Working out what LptA wants from a binder, one design at a time

The target is the lipopolysaccharide export system protein LptA, from a Gammaproteobacteria bacterium.

Target sequence: MQRLTDIKTGLLLACWLLAAPAPSADEGQREPVTIEADSAVFDERQGQSTYTGHVVITQGGMQVRADEVTVYIEGEALKRIVARGEPVRFRQRREGEKEILGEARRLDYRADDEHLLLQDQAWLTQGGNRFSGQRIEYDMRQERVRAAQGKDGGQRVRVTIQPKSKSSPPVGE

Starting binder sequence: MYEAIIRLPYAAESEAALDAFFAEQRDDYKRTYGVDIEAEDDPEGDGPSRIFYLRKKEPNLAQLAQDFFMQLRRVVRQ

Folding the sequences together gives this model.
Amino acid sequence: MQRLTDIKTGLLLACWLLAAPAPSADEGQREPVTIEADSAVFDERQGQSTYTGHVVITQGGMQVRADEVTVYIEGEALKRIVARGEPVRFRQRREGEKEILGEARRLDYRADDEHLLLQDQAWLTQGGNRFSGQRIEYDMRQERVRAAQGKDGGQRVRVTIQPKSKSSPPVGE
Amino acid sequence: MYEAIIRLPYAAESEAALDAFFAEQRDDYKRTYGVDIEAEDDPEGDGPSRIFYLRKKEPNLAQLAQDFFMQLRRVVRQ
């Protein structure tokens, strides 16, 4: 019980050093992950966990709702989320960023580069802009959206841009 | 009823720590969260492994099971 009170007279060579430059605050990936589901299977041998039934995953401002989710973990770090549903629903809200909403039959999220892939009857909105197609990629770090038609022809790409409304003059319609 | 299953391989050296951790946490989970936890040896694989079964009547079992799983991993990984 008394070991914590020992003061090491360590070498404080920083006594002249002014405050160090503040480290960059990269807090998005450090928020805890919360998962709700009806059932779950954790298989450490395969490095994956499967959640089934009314699945809700939350991390900070990100939320995923799905019917089935597989989570991949290496060590203690989340690496990938694969979700399926009719639909899978995605929401992201971060302070200072545009809100992202999306739906698809499948969702693939890669945590290391924060890359989101929506597939099969996919749509995504970003700050009022709407994208739809068979495949939508969203780079969460760069806030970039890419939509594409599937290789088999699937749903065509549609993009709807919300114009700024603060100076819309009347038109002849 | 909500349920979760954990399959956990471990090194033989970690078995005593795993047993002690499970015994304490099983009672705590039942009392604190209403979670019933049972365990059995897993005969599959190349070495020691254990299966944990968690059951609860109310929602939110998945998060509690994930938390329990992460704690188990820390115990057996040292």
């Amino acid at each position: 019980m008394q070991r914590l009170t020992d003061i090491k007279t360590g070498l404080l060579l920083a006594c002249w050093l002014l405050a160090a430059p503040a480290p960059s605050a990269d807090e998005g990936q450090r928020e805890p992950v919360t998962i709700e589901a009806d059932s779950a299977v954790f298989d450490e041998r395969q490095g994956q966990s499967t959640y089934t039934g009314h699945v809700v995953i939350t991390q900070g401002g990100m939320q995923v709702r799905a019917d089935e989710v597989t989570v991949y973990i290496e060590g203690e770090a989340l690496k990938r989320i694969v979700a399926r549903g009719e639909p899978v629903r995605f929401r992201q809200r971060r302070e200072g960023e545009k809100e992202i909403l999306g739906e698809a039959r499948r969702l693939d999220y890669r945590a290391d580069d924060e890359h989101l892939l929506l597939q099969d009857q996919a749509w995504l909105t970003q700050g009022g802009n709407r994208f739809s197609g068979q495949r939508i990629e969203y780079d969460m770090r760069q806030e970039r959206v890419r939509a594409a038609q599937g290789k088999d022809g699937g749903q065509r790409v549609r993009v709807t841009i919300q114009p700024k409304s603060k100076s819309s003059p009347p038109v002849g319609e | 009823m909500y349920e979760a299953i954990i399959r956990l391989p471990y090194a033989a050296e970690s078995e005593a720590a795993l047993d002690a951790f499970f015994a304490e946490q099983r009672d705590d989970y039942k009392r604190t969260y209403g979670v019933d936890i049972e365990a059995e040896d897993d005969p599959e694989g190349d070495g020691p492994s254990r299966i944990f079964y968690l059951r609860k009547k109310e929602p939110n079992l998945a998060q509690l099971a994930q938390d329990f799983f992460m704690q188990l991993r820390r115990v057996v990984r040292q």

Every structure here is computed, and every change in binding is a structure prediction model's judgement of that variant's interface, so nothing has been measured.

Design 1. The template is always the best design so far, and at first it is the starting binder. What happens when its second helix takes Q66H + F69Y, two mutations less than one helical turn apart?

Result: Computed binding goes up, and this design becomes the template. In the old template, Q66 rests against target F42, while F69 lies against target F42 and E44. H66 keeps its contact, and Y69 keeps both of its own while adding a hydrogen bond to target E44. A small contact between the binder's Q63 and target T34 disappears. The new bond probably helps, since tyrosine brings a polar group to an acidic residue that phenylalanine can only pack against. The two mutations arrive together, so their shares can't be separated.

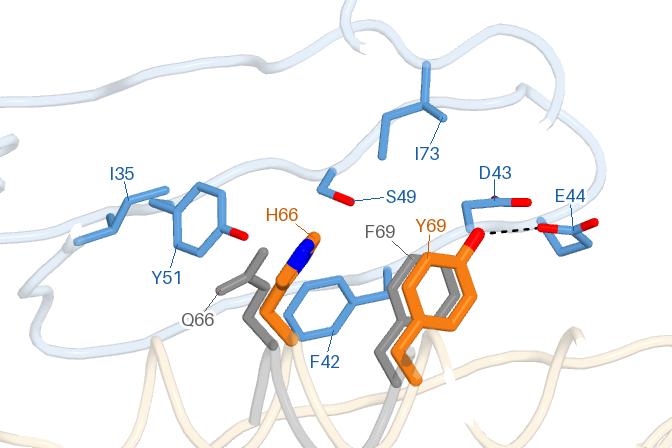
Q66H + F69Y beside target F42 and E44, with the old side chains in gray, the new ones in orange and the target's residues in blue. In every panel, a dashed line is a polar contact in that particular model; some don't hold up in repeat predictions, and the text doesn't count them.

Design 2. How does the template respond to E44F + R74K, the first in a loop and the second near the end of helix 2?

Result: It ranks worse, and the template stays as it was. The binder's E44 only grazes target R45, and F44 does the same. K74 holds on to the salt bridge that R74 makes with target E76, as expected when one positive side chain replaces another. The binder's Q63 even gains a backbone-to-backbone hydrogen bond with target I35. The listed contacts therefore don't explain the drop. One possibility is that F44 gives up a negative charge close to the positive R45.

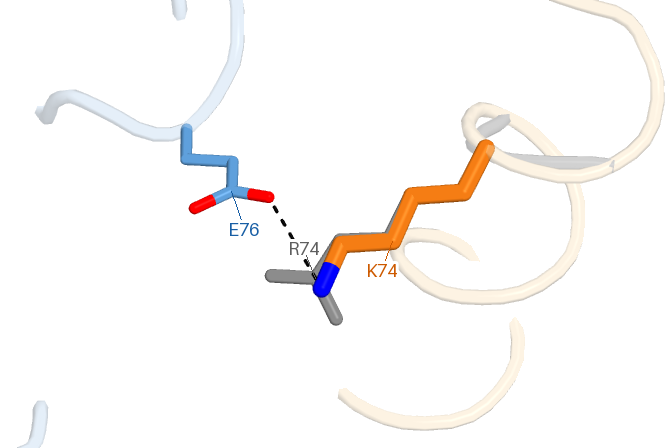
R74K near target E76, with the old binder laid onto the new pose.

Design 3. Can helix 2 carry larger or more strongly charged side chains, as in A65Y + Y69R?

Result: This one ranks far worse, so the template is unchanged. Before the change, A65 sits against target F42, and Y69 covers F42 and target E44 while hydrogen bonding to E44. Afterwards the model can't place the binder with any certainty, so there are no new contacts to read. Size may be the trouble at 65, where tyrosine is much bulkier than the alanine it replaces, but Y69R could share the blame.

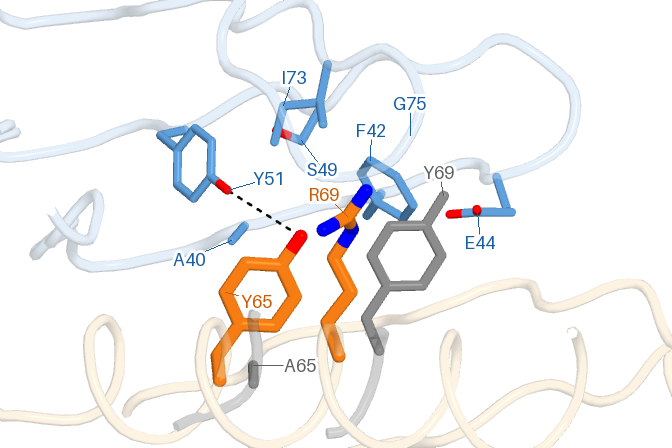
A65Y + Y69R in helix 2, near target F42 and E44.

Design 4. What does I5H + Y69F do, with one mutation in the binder's first strand and the other in helix 2?

Result: The design is predicted to bind worse, and the template is kept. At position 5, the backbone hydrogen bonds with target A40 and F42 survive the switch to histidine. At position 69, phenylalanine still lies against target F42 and E44 but loses the hydrogen bond to E44. That lost bond is a likely part of the decline, because phenylalanine has no polar group to replace it. I5H may contribute too, though its contacts show no loss.

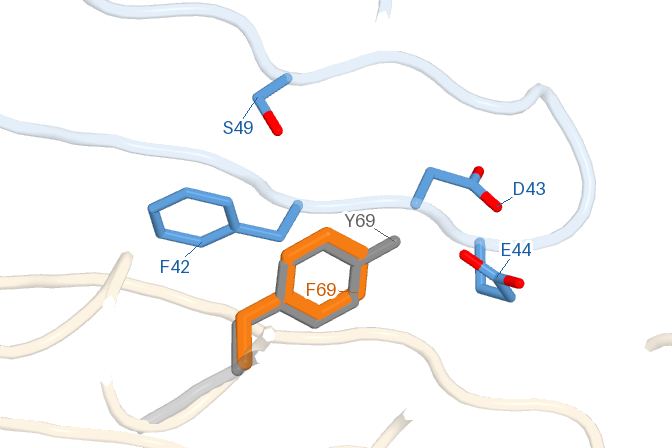
Y69F in helix 2, near target F42 and E44.

Design 5. What if the template takes A4Q + R73A, so that strand 1 gains a longer polar side chain and helix 2 loses a charged one?

Result: A large predicted loss follows, and the template stands. A4 rests on target A40. R73 does much more: it lies along target E44, forms a salt bridge with it, and hydrogen bonds to the backbone of target G75. With both mutations in place, the model finds no dependable way to dock the binder. Losing the positive charge opposite E44 is a reasonable suspect, since alanine can't form a salt bridge, but A4Q isn't ruled out.

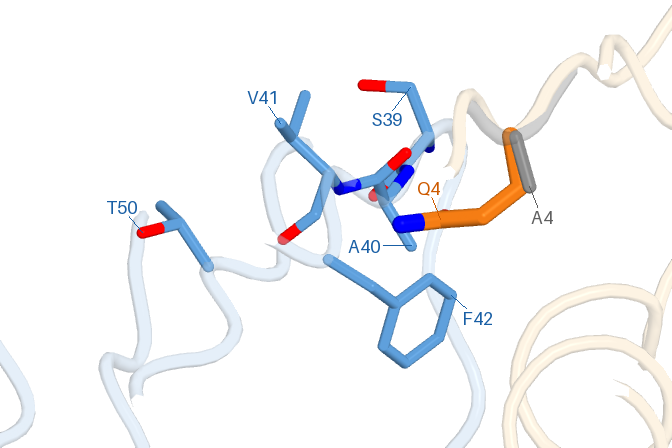
A4Q in strand 1, near target A40, with the variant laid onto the earlier design's pose.

Design 6. Does the template gain or lose from I5M + A62V, which swap one hydrophobic side chain for another in strand 1 and in helix 2?

Result: It ranks better and becomes the new template. M5 keeps the backbone hydrogen bonds with target A40 and F42 and also reaches V41. A62 touches target I35, E36 and Y51, whereas V62 touches A37, S39, A40 and Y51. Elsewhere, R7 now contacts target D43 but sits near the like-charged R45, and the backbone of the binder's E44 hydrogen bonds to R45. Two contacts go: the Q63 side chain's bond to the backbone of I35, and R74's salt bridge with target E76. The likeliest reason for the gain is that both new side chains offer the target more hydrophobic surface, though neither is tested alone.

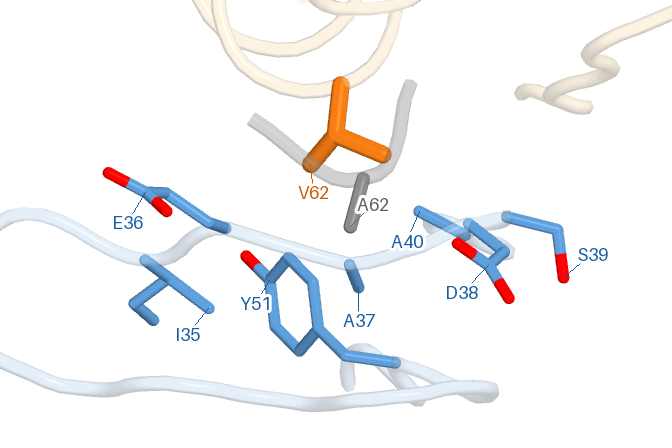
A62V in helix 2, near target A37, S39, A40 and Y51.

Design 7. Is there a difference when M5L + Y69K go into the new template?

Result: Hardly any. The design ranks about level, and the template isn't replaced. L5 repeats what M5 does, with backbone hydrogen bonds to target A40 and F42 and a contact with V41. K69 still lies against target F42 and E44, and it trades tyrosine's hydrogen bond for a salt bridge with E44. The pose shifts a little. A positive charge seems able to stand in for tyrosine's polar group beside this acid, which would fit the even outcome.

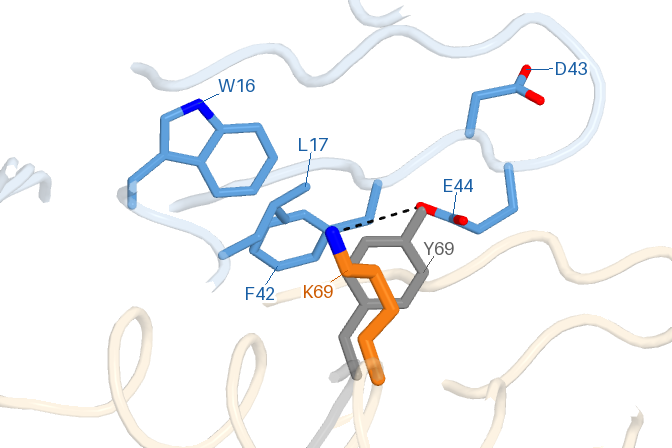
Y69K in helix 2, near target F42 and E44.

Design 8. What do S49T + Q63L do, the first in strand 3 and the second in helix 2?

Result: Computed binding goes down, and the template remains. Both original residues make only light contact, S49 with target R45 and Q63 with target T34. Neither T49 nor L63 touches the target steadily, and the backbone hydrogen bond from the binder's E44 to R45 also goes. Losing several small contacts at the edge of the interface agrees with the direction of the result, but doesn't show which mutation matters more.

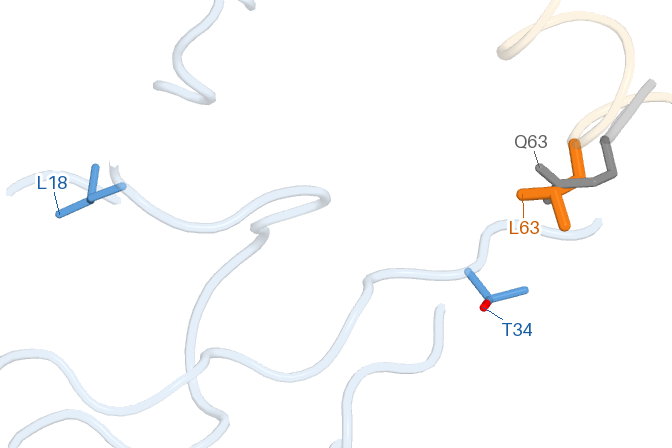
Q63L in helix 2, near target T34.

Design 9. What happens when charges change at two places, with L8K in strand 1 and R73E in helix 2?

Result: The design ranks far worse, and the template holds. L8 lies against target E44, and K8 does too while adding a salt bridge. R73, however, has salt bridges with target E44 and E76, and E73 replaces them with a negative charge close to the negative E44. The pose shifts as well. R7 loses its backbone pairing with E44 and moves away from R45, V62 loses A40, and the binder's E3 gains a backbone hydrogen bond with D38. Repulsion between E73 and target E44 is the most natural explanation, and K8's new salt bridge doesn't make up for it.

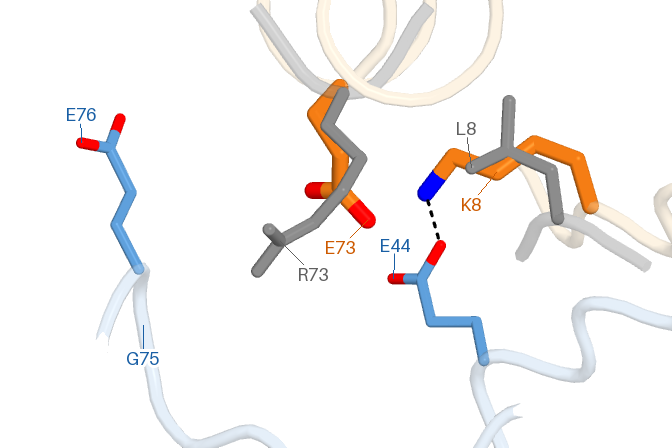
L8K + R73E, near target E44, G75 and E76.

Design 10. What comes of four mutations at once, M5F + D28E + Y33L + V62N, in strand 1, helix 1 (two of them) and helix 2?

Result: There is a large predicted loss, and the template is kept. D28 and Y33 have no steady contact with the target to begin with. M5 has its backbone hydrogen bonds with A40 and F42 and its contact with V41, while V62 covers A37, S39, A40 and Y51. The model can no longer settle on a binding pose. V62N may be a cause, as it puts a polar side chain where a hydrophobic one was making contact, but M5F changes the interface too, and nothing here separates them.

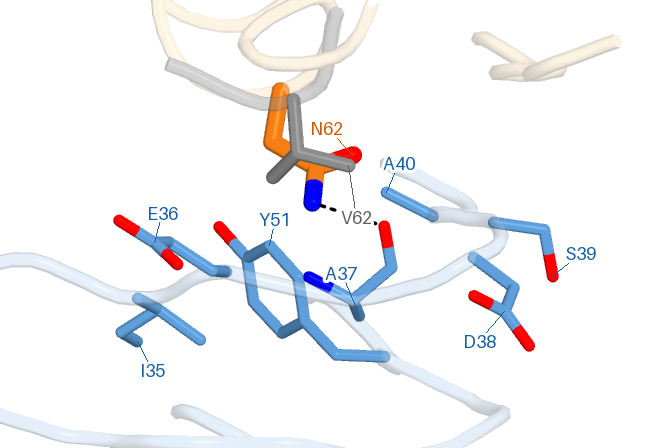
V62N in helix 2, near target A37, S39, A40 and Y51.

Design 11. And if helix 2 takes two smaller side chains, V62A + R73S?

Result: It ranks far worse, so the template doesn't change. V62 touches target A37, S39, A40 and Y51, and R73 has its salt bridges with target E44 and E76. With the smaller pair, the predicted docking falls apart. A62 was present in earlier templates that docked well, so the missing positive charge at 73 looks like the heavier loss. That remains an inference, because the two mutations come together.

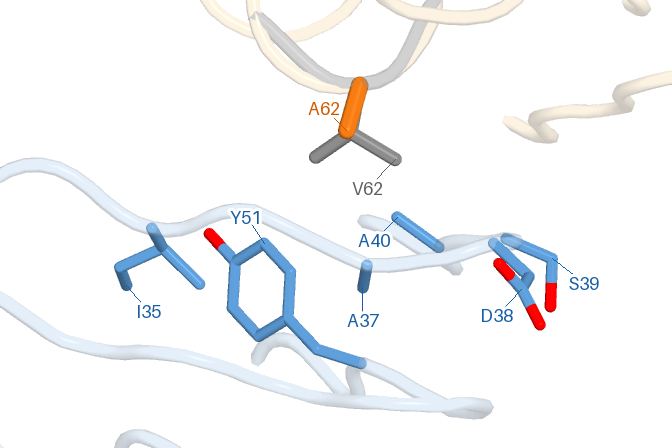
V62A in helix 2, near target A37, S39, A40 and Y51, with the variant laid onto the earlier design's pose.

Design 12. How does the template take A4P + E44K, one in strand 1 and one in a loop?

Result: Badly, by the model's reckoning: the design ranks far worse and the template stays. A4 makes only slight contact with target A40, and the backbone of the binder's E44 hydrogen bonds to target R45. Neither contact can be followed afterwards, since no trustworthy pose comes back. K44 would bring a positive charge near the positive R45, which may hurt, but proline in the middle of a pairing strand is an equally open suspect.

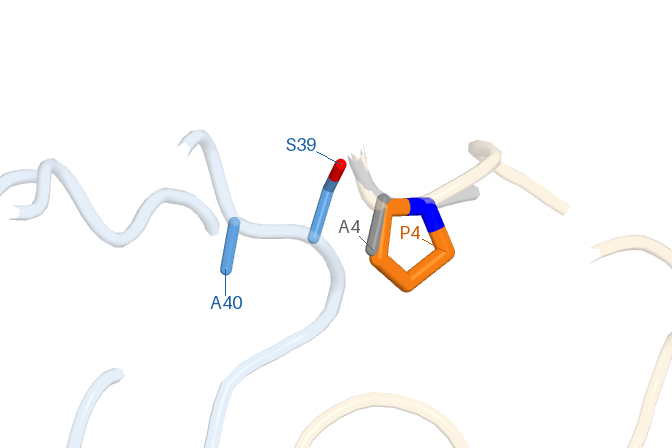
A4P in strand 1, near target S39 and A40.

Design 13. Does anything change with Y33F + D67G, in helix 1 and helix 2?

Result: Very little. The design ranks about the same, and the template is retained. Neither Y33 nor D67 has steady contact with the target, and neither do F33 and G67. With no interface contact gained or lost, a flat result is what one would expect.

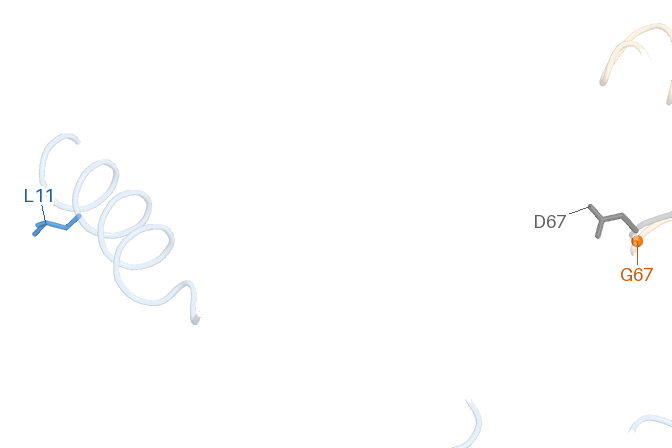
D67G in helix 2, with target L11 drawn.

Design 14. Strand 1 now takes E3S + M5E, so a negative charge leaves one position and another arrives two residues on. Which way does the ranking move?

Result: Up. The design is predicted to bind better and becomes the template. E3 only brushes target D38, S39 and A40, while S3 forms backbone-to-backbone hydrogen bonds with D38 and A40. E5 keeps all of M5's contacts: the backbone bonds with A40 and F42, and the touch on V41. R7 is no longer crowded by the like-charged R45, and the backbone bond from the binder's E44 to R45 is lost. Removing a negative charge from beside the negative D38 may let the strand pair more closely there. The contacts show no separate benefit from E5.

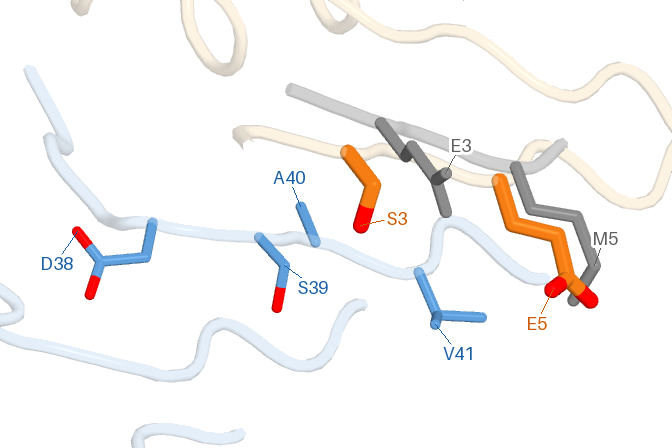
E3S + M5E in strand 1, near target D38, S39, A40 and V41.

Design 15. Can two alanines be enlarged, with A4V in strand 1 and A65M in helix 2?

Result: Not according to the prediction, which ranks the design far worse and leaves the template in place. A4 makes faint contact with target A40 and F42, and A65 with F42. Once both are larger, the model loses its grip on how the binder sits. The simplest inference is that there is little room for bulk at one or both positions.

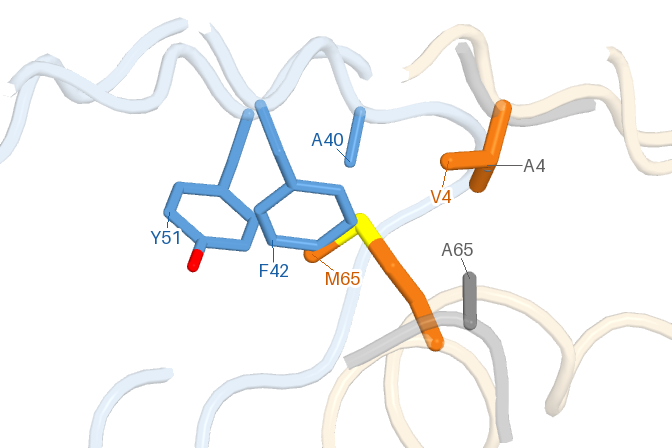
A4V + A65M, near target A40 and F42, with the variant laid onto the earlier design's pose.

Design 16. What do D46P + S49E + K56S + A65G do together, in a loop, at two places in strand 3 and in helix 2?

Result: Computed binding goes up, and the template is replaced. D46 only skims target R45, while P46 settles against it. S49 has no steady contact, but E49 forms a salt bridge with R45, though it also sits near the like-charged D43. S56 is as free of the target as K56 was, and G65 keeps A65's light touch on F42. The pose shifts slightly. The new pairing of opposite charges at R45 is the clearest candidate for the gain, but four mutations share it.

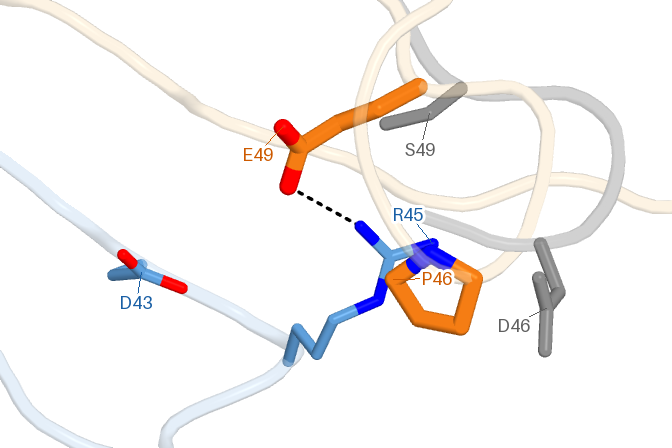
D46P + S49E, near target D43 and R45.

Design 17. What follows from R7Y + P46Q + G47Y + Y69N, spread over strand 1, a loop and helix 2?

Result: The design ranks far worse, and the template stays. Y7 keeps R7's backbone hydrogen bonds with target F42 and E44, but its side chain leaves D43 for V41. Q46 loses P46's contact with R45. Y47 gives up a backbone hydrogen bond to R45 for a side-chain one, with added packing. N69 only grazes F42 and E44, where Y69 covered both and hydrogen bonded to E44. That last loss is probably costly, since asparagine is smaller and not aromatic, but no single mutation can be blamed.

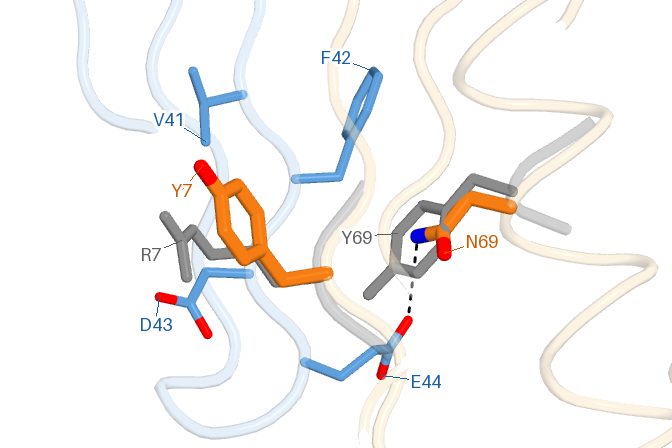
R7Y + Y69N, near target V41, F42, D43 and E44.

The best design overall is Design 16, which ranks far better than the starting binder.

Final binder sequence: MYSAEIRLPYAAESEAALDAFFAEQRDDYKRTYGVDIEAEDDPEGPGPERIFYLRSKEPNLVQLGHDFYMQLRRVVRQ

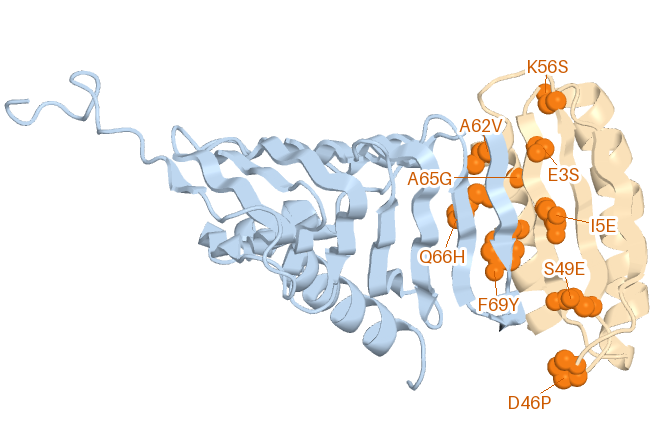
The whole final complex, with the target in pale blue, the binder in pale orange, and the side chains that differ from the start as orange spheres.

What does this target want from a binder? The predictions favor a first strand that pairs, backbone to backbone, with target residues 38 to 44. S3, E5 and R7 do this in the final design. Position 5 is tolerant: isoleucine, methionine, leucine and glutamate all appear in designs that rank well, while histidine and phenylalanine appear only in losing combinations. Position 4 is best left as alanine, since glutamine, proline and valine each came with a large predicted loss, though always with a second mutation.

On helix 2, the predictions favor a positive side chain at 73, facing target E44 and E76. Alanine, serine and glutamate there all belong to designs that rank far worse, and glutamate shows the clearest clash of charge. Position 69 suits a side chain that can cover F42 and also bond to target E44. Tyrosine does both, and lysine came out about even. Position 62 favors valine, a modest hydrophobic side chain, and position 65 wants something very small, alanine or glycine.

Around target R45, the predictions favor a negative charge at 49 and proline at 46. The binder's own E44 is also worth keeping, as phenylalanine and lysine there both sit in losing designs.

The things to avoid are bulk at 4 and 65, and negative charge facing target E44 or D38. Positions away from the target, such as 33 and 67, offer little to gain at the interface. Most of these lessons come from mutations made together, so each is a good first guess to test singly.